Target, a class I SAM-dependent methyltransferase from Oceanospirillales: MKENYRNQLVSRLPHHSVGVEVGVHKGEFSEFLLNSLRPKQLHLIDPWRYEPSAQYDQSWYGGMAEGQAELDERFESVQAKFQKEMAAEIVVIHRMDSASALESFENESLDWVYIDGNHLYEFVLKDLNASLDKVKKGGIISGDDYQPGGWWDGGVIKAVDEFCEKFSLRKEIIGNQFLIYL

Starting binder: MKLIEKLIEKIFEEIFNDMELELLKNGGLKVKKDGQVVPYYSIKDFLRYQFNVQIRKEKIKDKKEKKELRKLFLEQLEEVTEIVKEYVEEKKQ

Predicted starting complex, target first:
């Protein structure tokens, strides 16, 4: 069911565009985006980091160090998956937190963003605000998990609804996927 | 030489011989290797990754040994970071 909603979301996005995916994981949705939209450039943003950067040393000292090694190998697997597209500068991988990477774009240089990083209210709102000036007028800010949830306590819904109200933006909800039209 | 010194030396050899590095204004590090460019959050994040690469290349599998080597690396991380930062700044000229 979630994959069906994602397919519908992707059908709303422009082809031959400049897009950003926040939260890449194993690169499976990234591959779908690439094949479906044939973007001019697809930016993939993920730190592949087991803990937030402020606590990185603690995770490294403890048993979490083996989890980081697995994430390092996942990052390498995603690099290998897109080797040709990276050489052609169609795919750009950013191994950093989303706010830092989004801030690096020129204003109004992006056609769309897909947010699938940390689902807590504060992090979703931060990604939304960071995307606002980077996405072109007429572009799309979109993302995952617009639904009630246990551990994120509806943080995506709250952030998206407040953001859209604050800036008087139209949103479309497809199952648990959101699209915000600029 | 001690194993930790060997691992750090290998990191420097790969940086100096196989990579092009650029400091970003936000404190991040842009790394080019084998025709691919990846920006990293920081020099320290990049170095922690390179250390894990060297642990894997040396086939060090014992959890207790890896934990001790990571501790030794982290104790030197500030110094290693400054060496890389100075290197990148000198190459920019």
């Amino acid at each position: 069911m979630k994959e069906n909603y994602r397919n519908q979301l992707v059908s709303r996005l422009p082809h031959h565009s400049v897009g950003v995916e926040v939260g890449v994981h194993k690169g499976e949705f990234s591959e779908f985006l690439l094949n479906s939209l044939r973007p001019k450039q697809l930016h993939l943003i993920d730190p592949w980091r087991y803990e937030p950067s402020a606590q990185y040393d603690q995770s490294w000292y403890g048993g979490m160090a083996e989890g980081q090694a697995e994430l390092d190998e996942r990052f390498e697997s995603v690099q290998a998956k897109f080797q040709k597209e990276m050489a052609a500068e169609i795919v750009v991988i950013h191994r950093m937190d989303s706010a830092s990477a989004l801030e690096s774009f020129e204003n109004e240089s992006l056609d769309w963003v897909y947010i699938d990083g940390n689902h807590l209210y504060e992090f979703v709102l931060k990604d939304l605000n960071a995307s606002l000036d980077k996405v072109k007028k007429g572009g799309i800010i979109s993302g995952d998990d617009y639904q009630p949830g246990g551990w994120w306590d509806g943080g995506v819904i709250k952030a998206v609804d407040e953001f859209c109200e604050k800036f008087s933006l139209r949103k479309e909800i497809i199952g648990n996927q959101f699209l915000i039209y600029l | 030489m001690k194993l930790i010194e060997k691992l750090i030396e290998k990191i420097f050899e790969e940086i100096f011989n196989d990579m092009e590095l650029e400091l970003l204004k936000n404190g991040g590090l842009k790394v080019k290797k084998d025709g691919q460019v990846v920006p990293y959050y920081s020099i320290k994040d990049f170095l922690r990754y390179q250390f894990n690469v060297q642990i894997r290349k040396e086939k060090i599998k014992d959890k207790k040994e890896k934990k001790e080597l990571r501790k030794l690396f982290l104790e030197q991380l500030e110094e290693v970071t400054e060496i890389v930062k100075e290197y990148v700044e000198e190459k920019k000229q």

All structures and outcomes here are computed predictions, and none comes from a measurement.

## Candidate 1

N26I+N52R+K67M ranks far worse than the starting binder, the initial baseline. Binder N52, in helix 2, hydrogen-bonds to target D72, while the other replaced residues only graze the target. Arginine may be too long here, but the candidate has no reliable bound structure to test that idea.

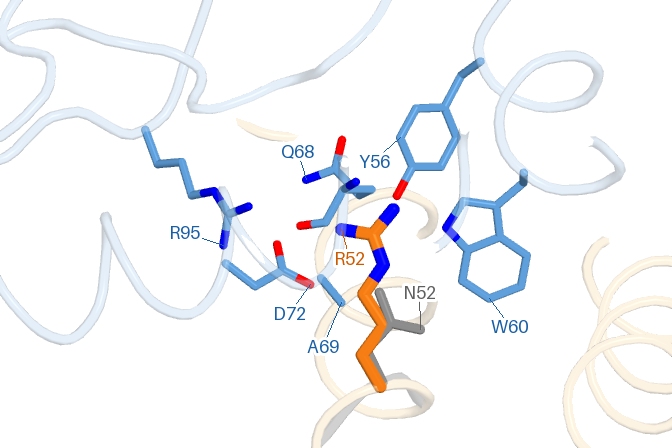
N52R overlaid on the baseline pose, with the old side chain gray, the new one orange and target residues, including W60, Q68 and D72, blue. Here and below, any dashes link polar atoms that lie close in one sampled model; only those that persist from model to model count as bonds in the text.

## Candidate 2

Q36E+N52Q+L74F is predicted to weaken binding greatly. It puts a charge beside hydrophobic target M86, lengthens the amide that reaches target D72, and enlarges a side chain resting on target W60 and Y61. Any of these could explain why no convincing complex emerges.

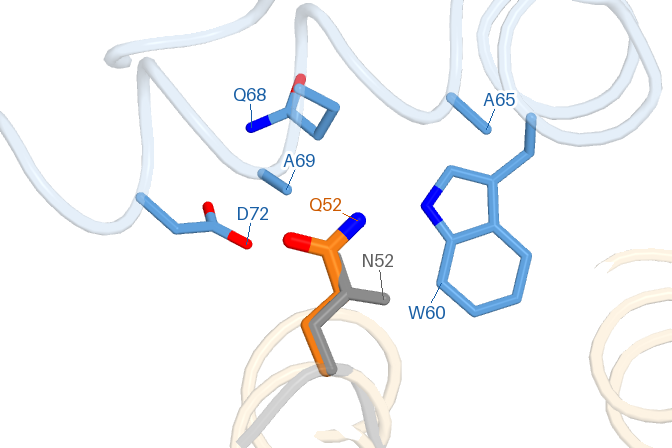
N52Q overlaid on the baseline pose near target W60, Q68 and D72.

## Candidate 3

F51L+R56K is expected to reduce affinity. In the baseline, binder F51 lies against target W60, and binder R56 forms salt bridges with target E73 and E76. Hydrophobicity and charge are preserved, yet the binder's placement becomes uncertain, so side-chain shape may matter too.

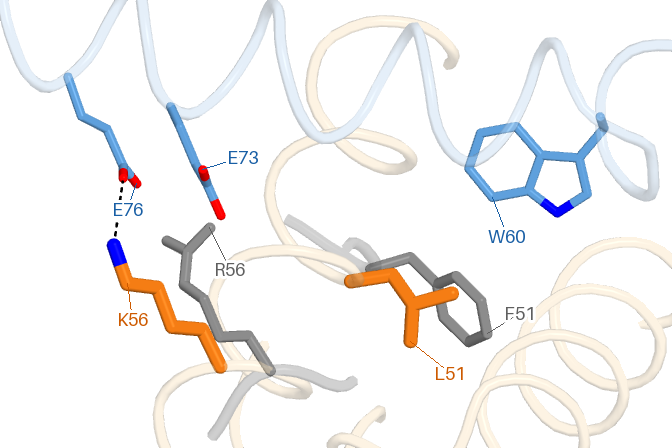
R56K and F51L with target W60, E73 and E76.

## Candidate 4

Y40L+R56E+K71L is predicted to be strongly deleterious. Binder Y40 and K71 normally rest on target R95 and Y61, respectively, and R56E puts a negative charge opposite target E73 and E76. Repulsion is plausible, though there is no dependable pose and the mutations cannot be separated.

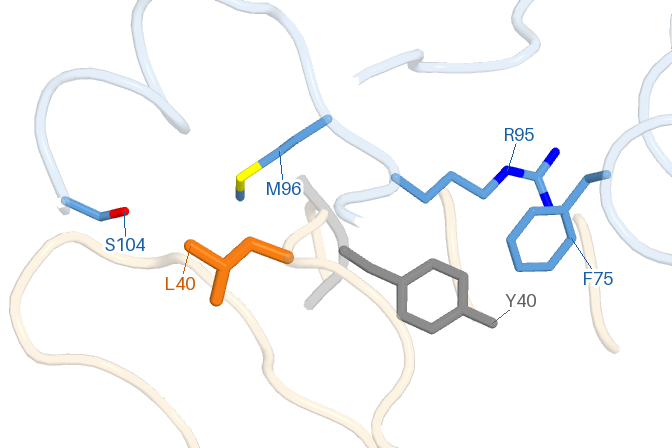
Y40L superimposed on the baseline pose beside target F75, R95 and M96.

## Candidate 5

With R48F+R56L+K63Q, the design is expected to be a weaker binder. Hydrophobic residues cannot replace the salt bridges from binder R48 to target D57 or from binder R56 to the target's glutamates. Binder K63 only skims target E66. How this candidate docks is unresolved.

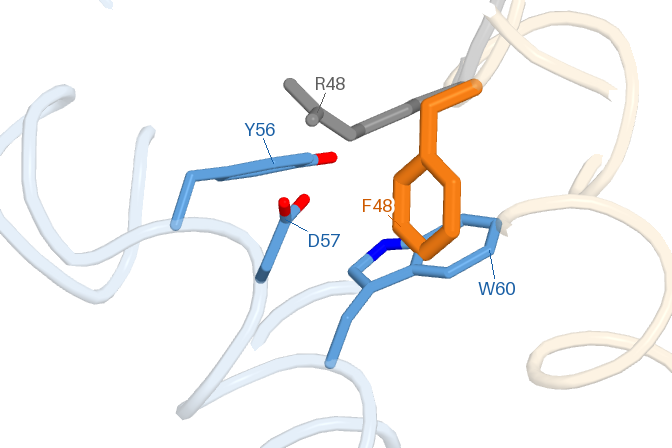
R48F overlaid on the baseline pose with target Y56, D57 and W60.

## Candidate 6

Q36L+K66F ranks worse than the baseline. Leucine seems compatible with target M86, which binder Q36 touches, but phenylalanine cannot keep the salt bridge from binder K66 to target E66. That loss is only a possible cause, as the complex is not reliably modelled.

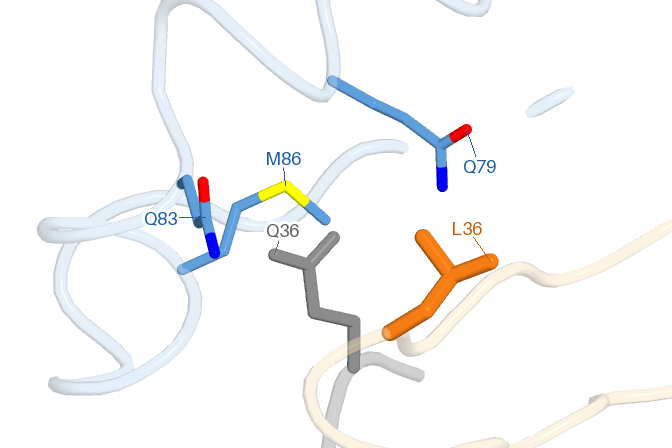
Q36L superimposed on the baseline pose near target Q79, Q83 and M86.

## Candidate 7

K10L alone is expected to reduce affinity sharply. Binder K10, in helix 1, has no persistent contact with the target, so contacts do not explain the result or the lack of a credible pose. An effect on the binder's own fold is conceivable.

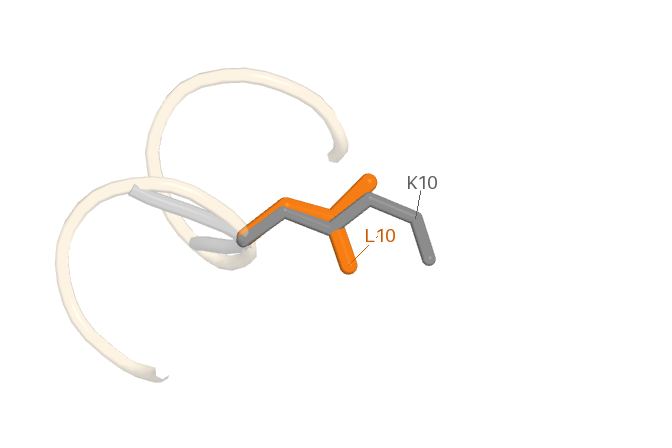
K10L overlaid on the baseline pose, with no target residue near enough to draw.

## Candidate 8

P39W is predicted to strengthen binding greatly, and it becomes the baseline. Binder P39, in strand 3, sits against target H94 and hydrogen-bonds to target R95, backbone to backbone. Tryptophan keeps both interactions and adds packing against target V92 and a backbone hydrogen bond with target I93. Nearby, binder Q36 gains contact with target Q83, while binder Y41 loses its backbone bond to target R95.

Proline lacks the amide hydrogen used in strand pairing. Replacing it probably lets strand 3 pair more fully with the target's strand, while the indole ring covers the neighbouring side chains.

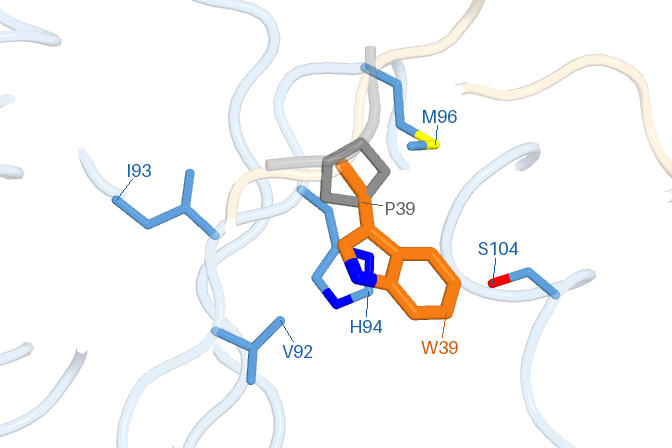
P39W with target V92, I93 and H94.

## Candidate 9

Adding G28Q+Q36M is expected to enhance affinity, and both mutations are carried forward. In binder strand 2, glycine makes no lasting contact, whereas Q28 reaches target M96 and hydrogen-bonds to the backbone of target S100. Binder M36 gives up glutamine's hydrogen bond to the backbone of target Q79 but stays against target Q83 and M86.

Binder K32 also gains a salt bridge with target E89, and binder V37 pairs with the backbone of target I93. The sheet appears better seated, though neither mutation can be credited alone.

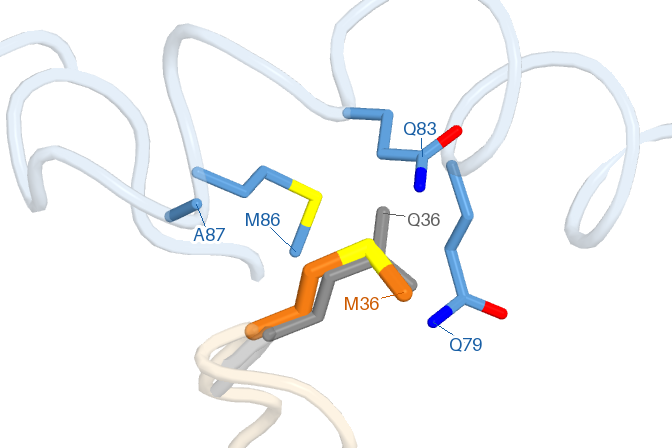
Q36M among target Q79, Q83, M86 and A87.

## Candidate 10

V38A+N52G+R56F ranks far worse. Alanine shrinks the side chain that meets target F75 and I93, glycine removes the hydrogen bond donor for target D72, and phenylalanine removes the charge paired with target E76. These losses may compound, and no trustworthy pose remains.

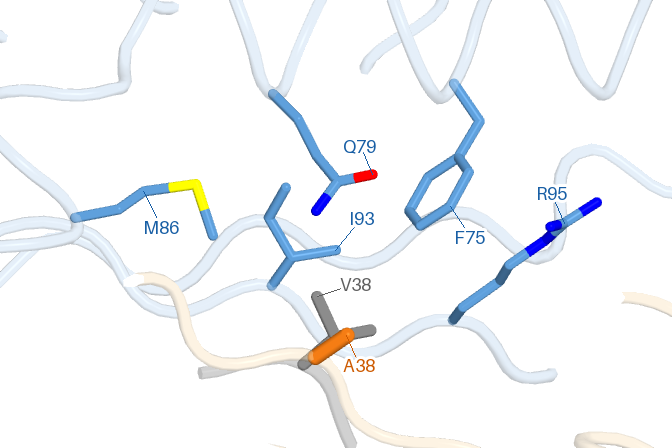
V38A overlaid on the baseline pose near target F75, M86 and I93.

## Candidate 11

N52A+K66N is predicted to be neutral, so the baseline stands. Binder A52 merely brushes target D72 where asparagine makes a hydrogen bond, and binder N66 loses the salt bridge to target E66. Both interactions look dispensable in this baseline, perhaps because water satisfies these polar groups about as well.

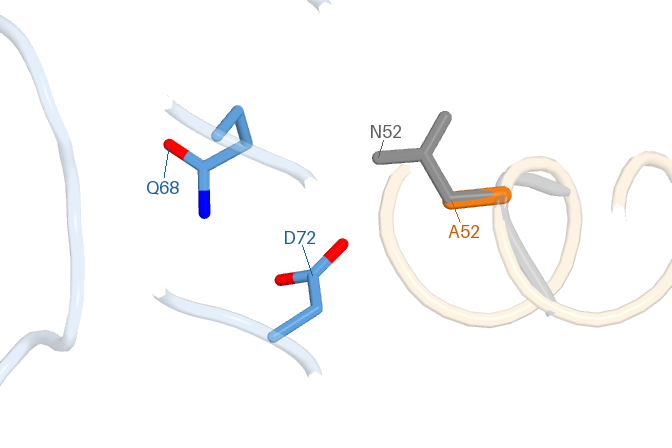
N52A beside target Q68 and D72.

## Candidate 12

R70K leaves expected affinity about the same and is not kept. This helix 3 side chain shifts from target W60 and A65 to target Y61, while binder K63 takes over from binder K66 in pairing with target E66. The arrangements seem interchangeable.

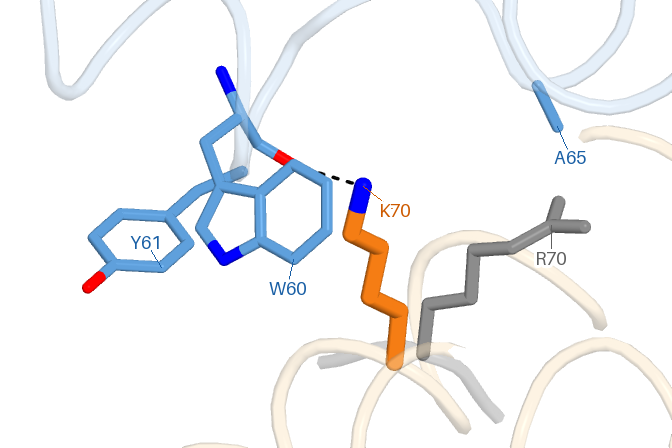
R70K with target W60, Y61 and A65.

## Candidate 13

On its own, R56F is predicted to weaken binding. The salt bridge to target E76 disappears, and the ring makes only glancing contact with target E73. Further away, binder K32 and V37 lose their bonds to target E89 and I93, respectively. Arginine apparently suits this acidic patch and may help hold the whole binder in position.

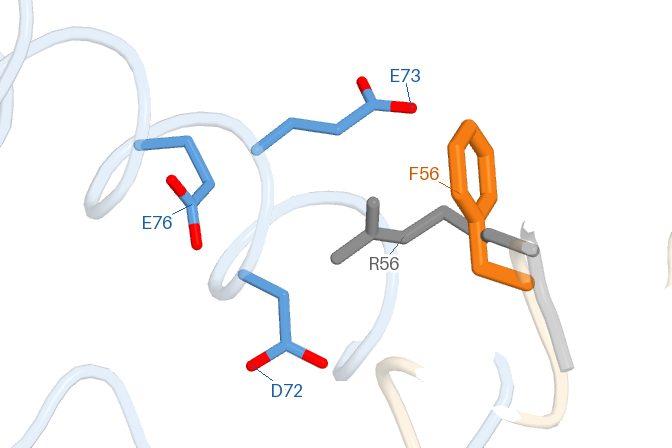
R56F near target D72, E73 and E76.

## Candidate 14

L24K+Y41K+R48E is predicted to be beneficial and becomes the baseline. In the loop after strand 3, binder K41 retains tyrosine's contact with target S100, lies along target M96 and forms a salt bridge with target D97. Lysine's hydrocarbon stem and charged tip suit that mixed surface, making it a plausible contributor, although it is not tested alone.

Binder K24 just reaches target S104. Binder E48 loses arginine's contact with target W60, and binder K66 loses its salt bridge to target E66, suggesting that neither interaction is essential here.

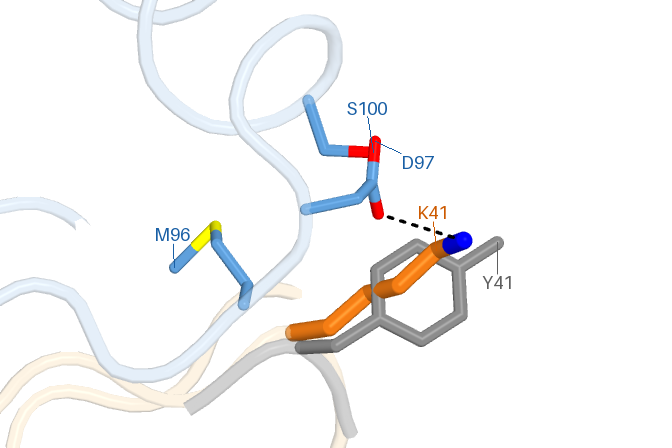
Y41K with target M96, D97 and S100.

## Candidate 15

W39S+K41Y+Y49R is expected to give a weaker binder. Binder S39 preserves the backbone bonds to target I93 and R95 but no longer covers target H94, and restoring binder Y41 forfeits contact with target M96 and D97.

In helix 2, binder Y49 nestles among target D72, F75, E76 and R95 and hydrogen-bonds to that glutamate. Arginine keeps only the target R95 contact and finds the backbone of target P47, but brings positive charge close to target R49 and R95. Binder N52 also loses its bond to target D72. Lost packing and repulsion may both contribute.

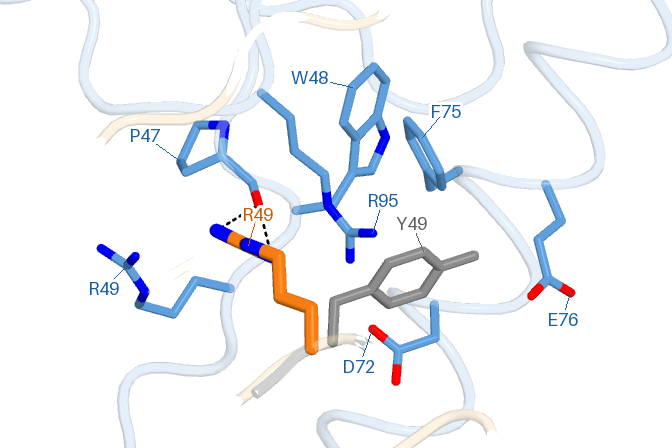
Y49R among target P47, R49, F75, E76 and R95.

## Candidate 16

K24Q+V38H ranks worse than the baseline. Binder Q24 loses a faint contact with target S104. Binder H38 keeps valine's contacts with target F75 and I93, reaches target M86 and hydrogen-bonds to target Q79, while binder R56 gains a salt bridge with target D72. However, binder V37 and K32 lose their bonds to target I93 and E89. The bulkier histidine may nudge the strands apart, offsetting the added contacts.

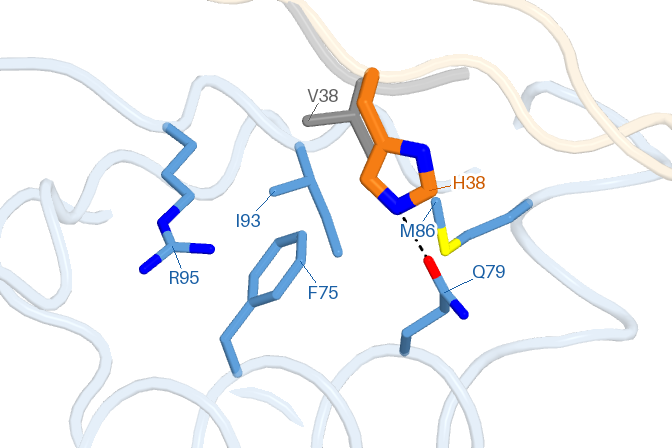
V38H with target F75, Q79, M86 and I93.

## What the predictions favor

Candidate 14 is the best overall, carrying L24K+G28Q+Q36M+P39W+Y41K+R48E. It ranks far better than the start, and its interface is modelled with confidence.

Final binder: MKLIEKLIEKIFEEIFNDMELELKKNGQLKVKKDGMVVWYKSIKDFLEYQFNVQIRKEKIKDKKEKKELRKLFLEQLEEVTEIVKEYVEEKKQ

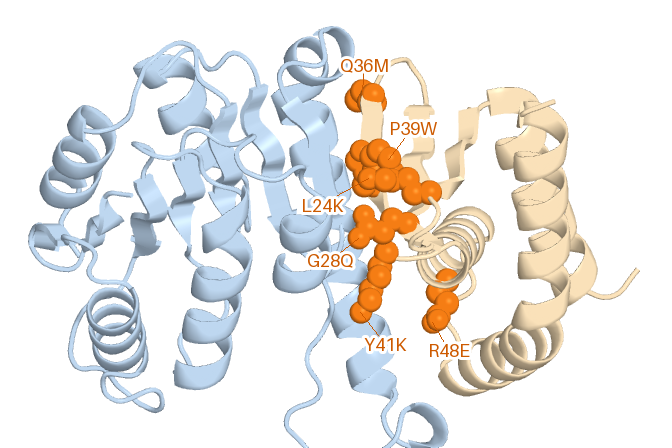
The final complex, with the target pale blue, the binder pale orange and side chains that differ from the start as orange spheres.

Above all, the predictions favor a binder strand that pairs with target I93 and R95, here through the backbones of binder V37 and W39. Position 39 does best with a free backbone amide and a side chain large enough to cover target H94. Alongside it, compact binder V38 fits target F75 and I93, binder M36 meets target Q83 and M86, and binder Y40 rests on target R95.

Around that strand, the favored design has an aromatic hydrogen bond donor at binder position 49 and a glutamine at 28 reaching target S100. Positive side chains at binder 32, 41 and 56 match target E89, D97 and E76, respectively. Every candidate that replaces binder R56 ranks lower, though only R56F is tested alone. The contacts of binder positions 48, 52, 66 and 70 appear more negotiable.

The predictions argue against proline at binder 39 and leucine at 10. Less directly, since the evidence comes from combined mutations, they also disfavor alanine or histidine at 38 and positive charge at 49. Extra side-chain contacts seem a poor trade when they cost backbone pairing.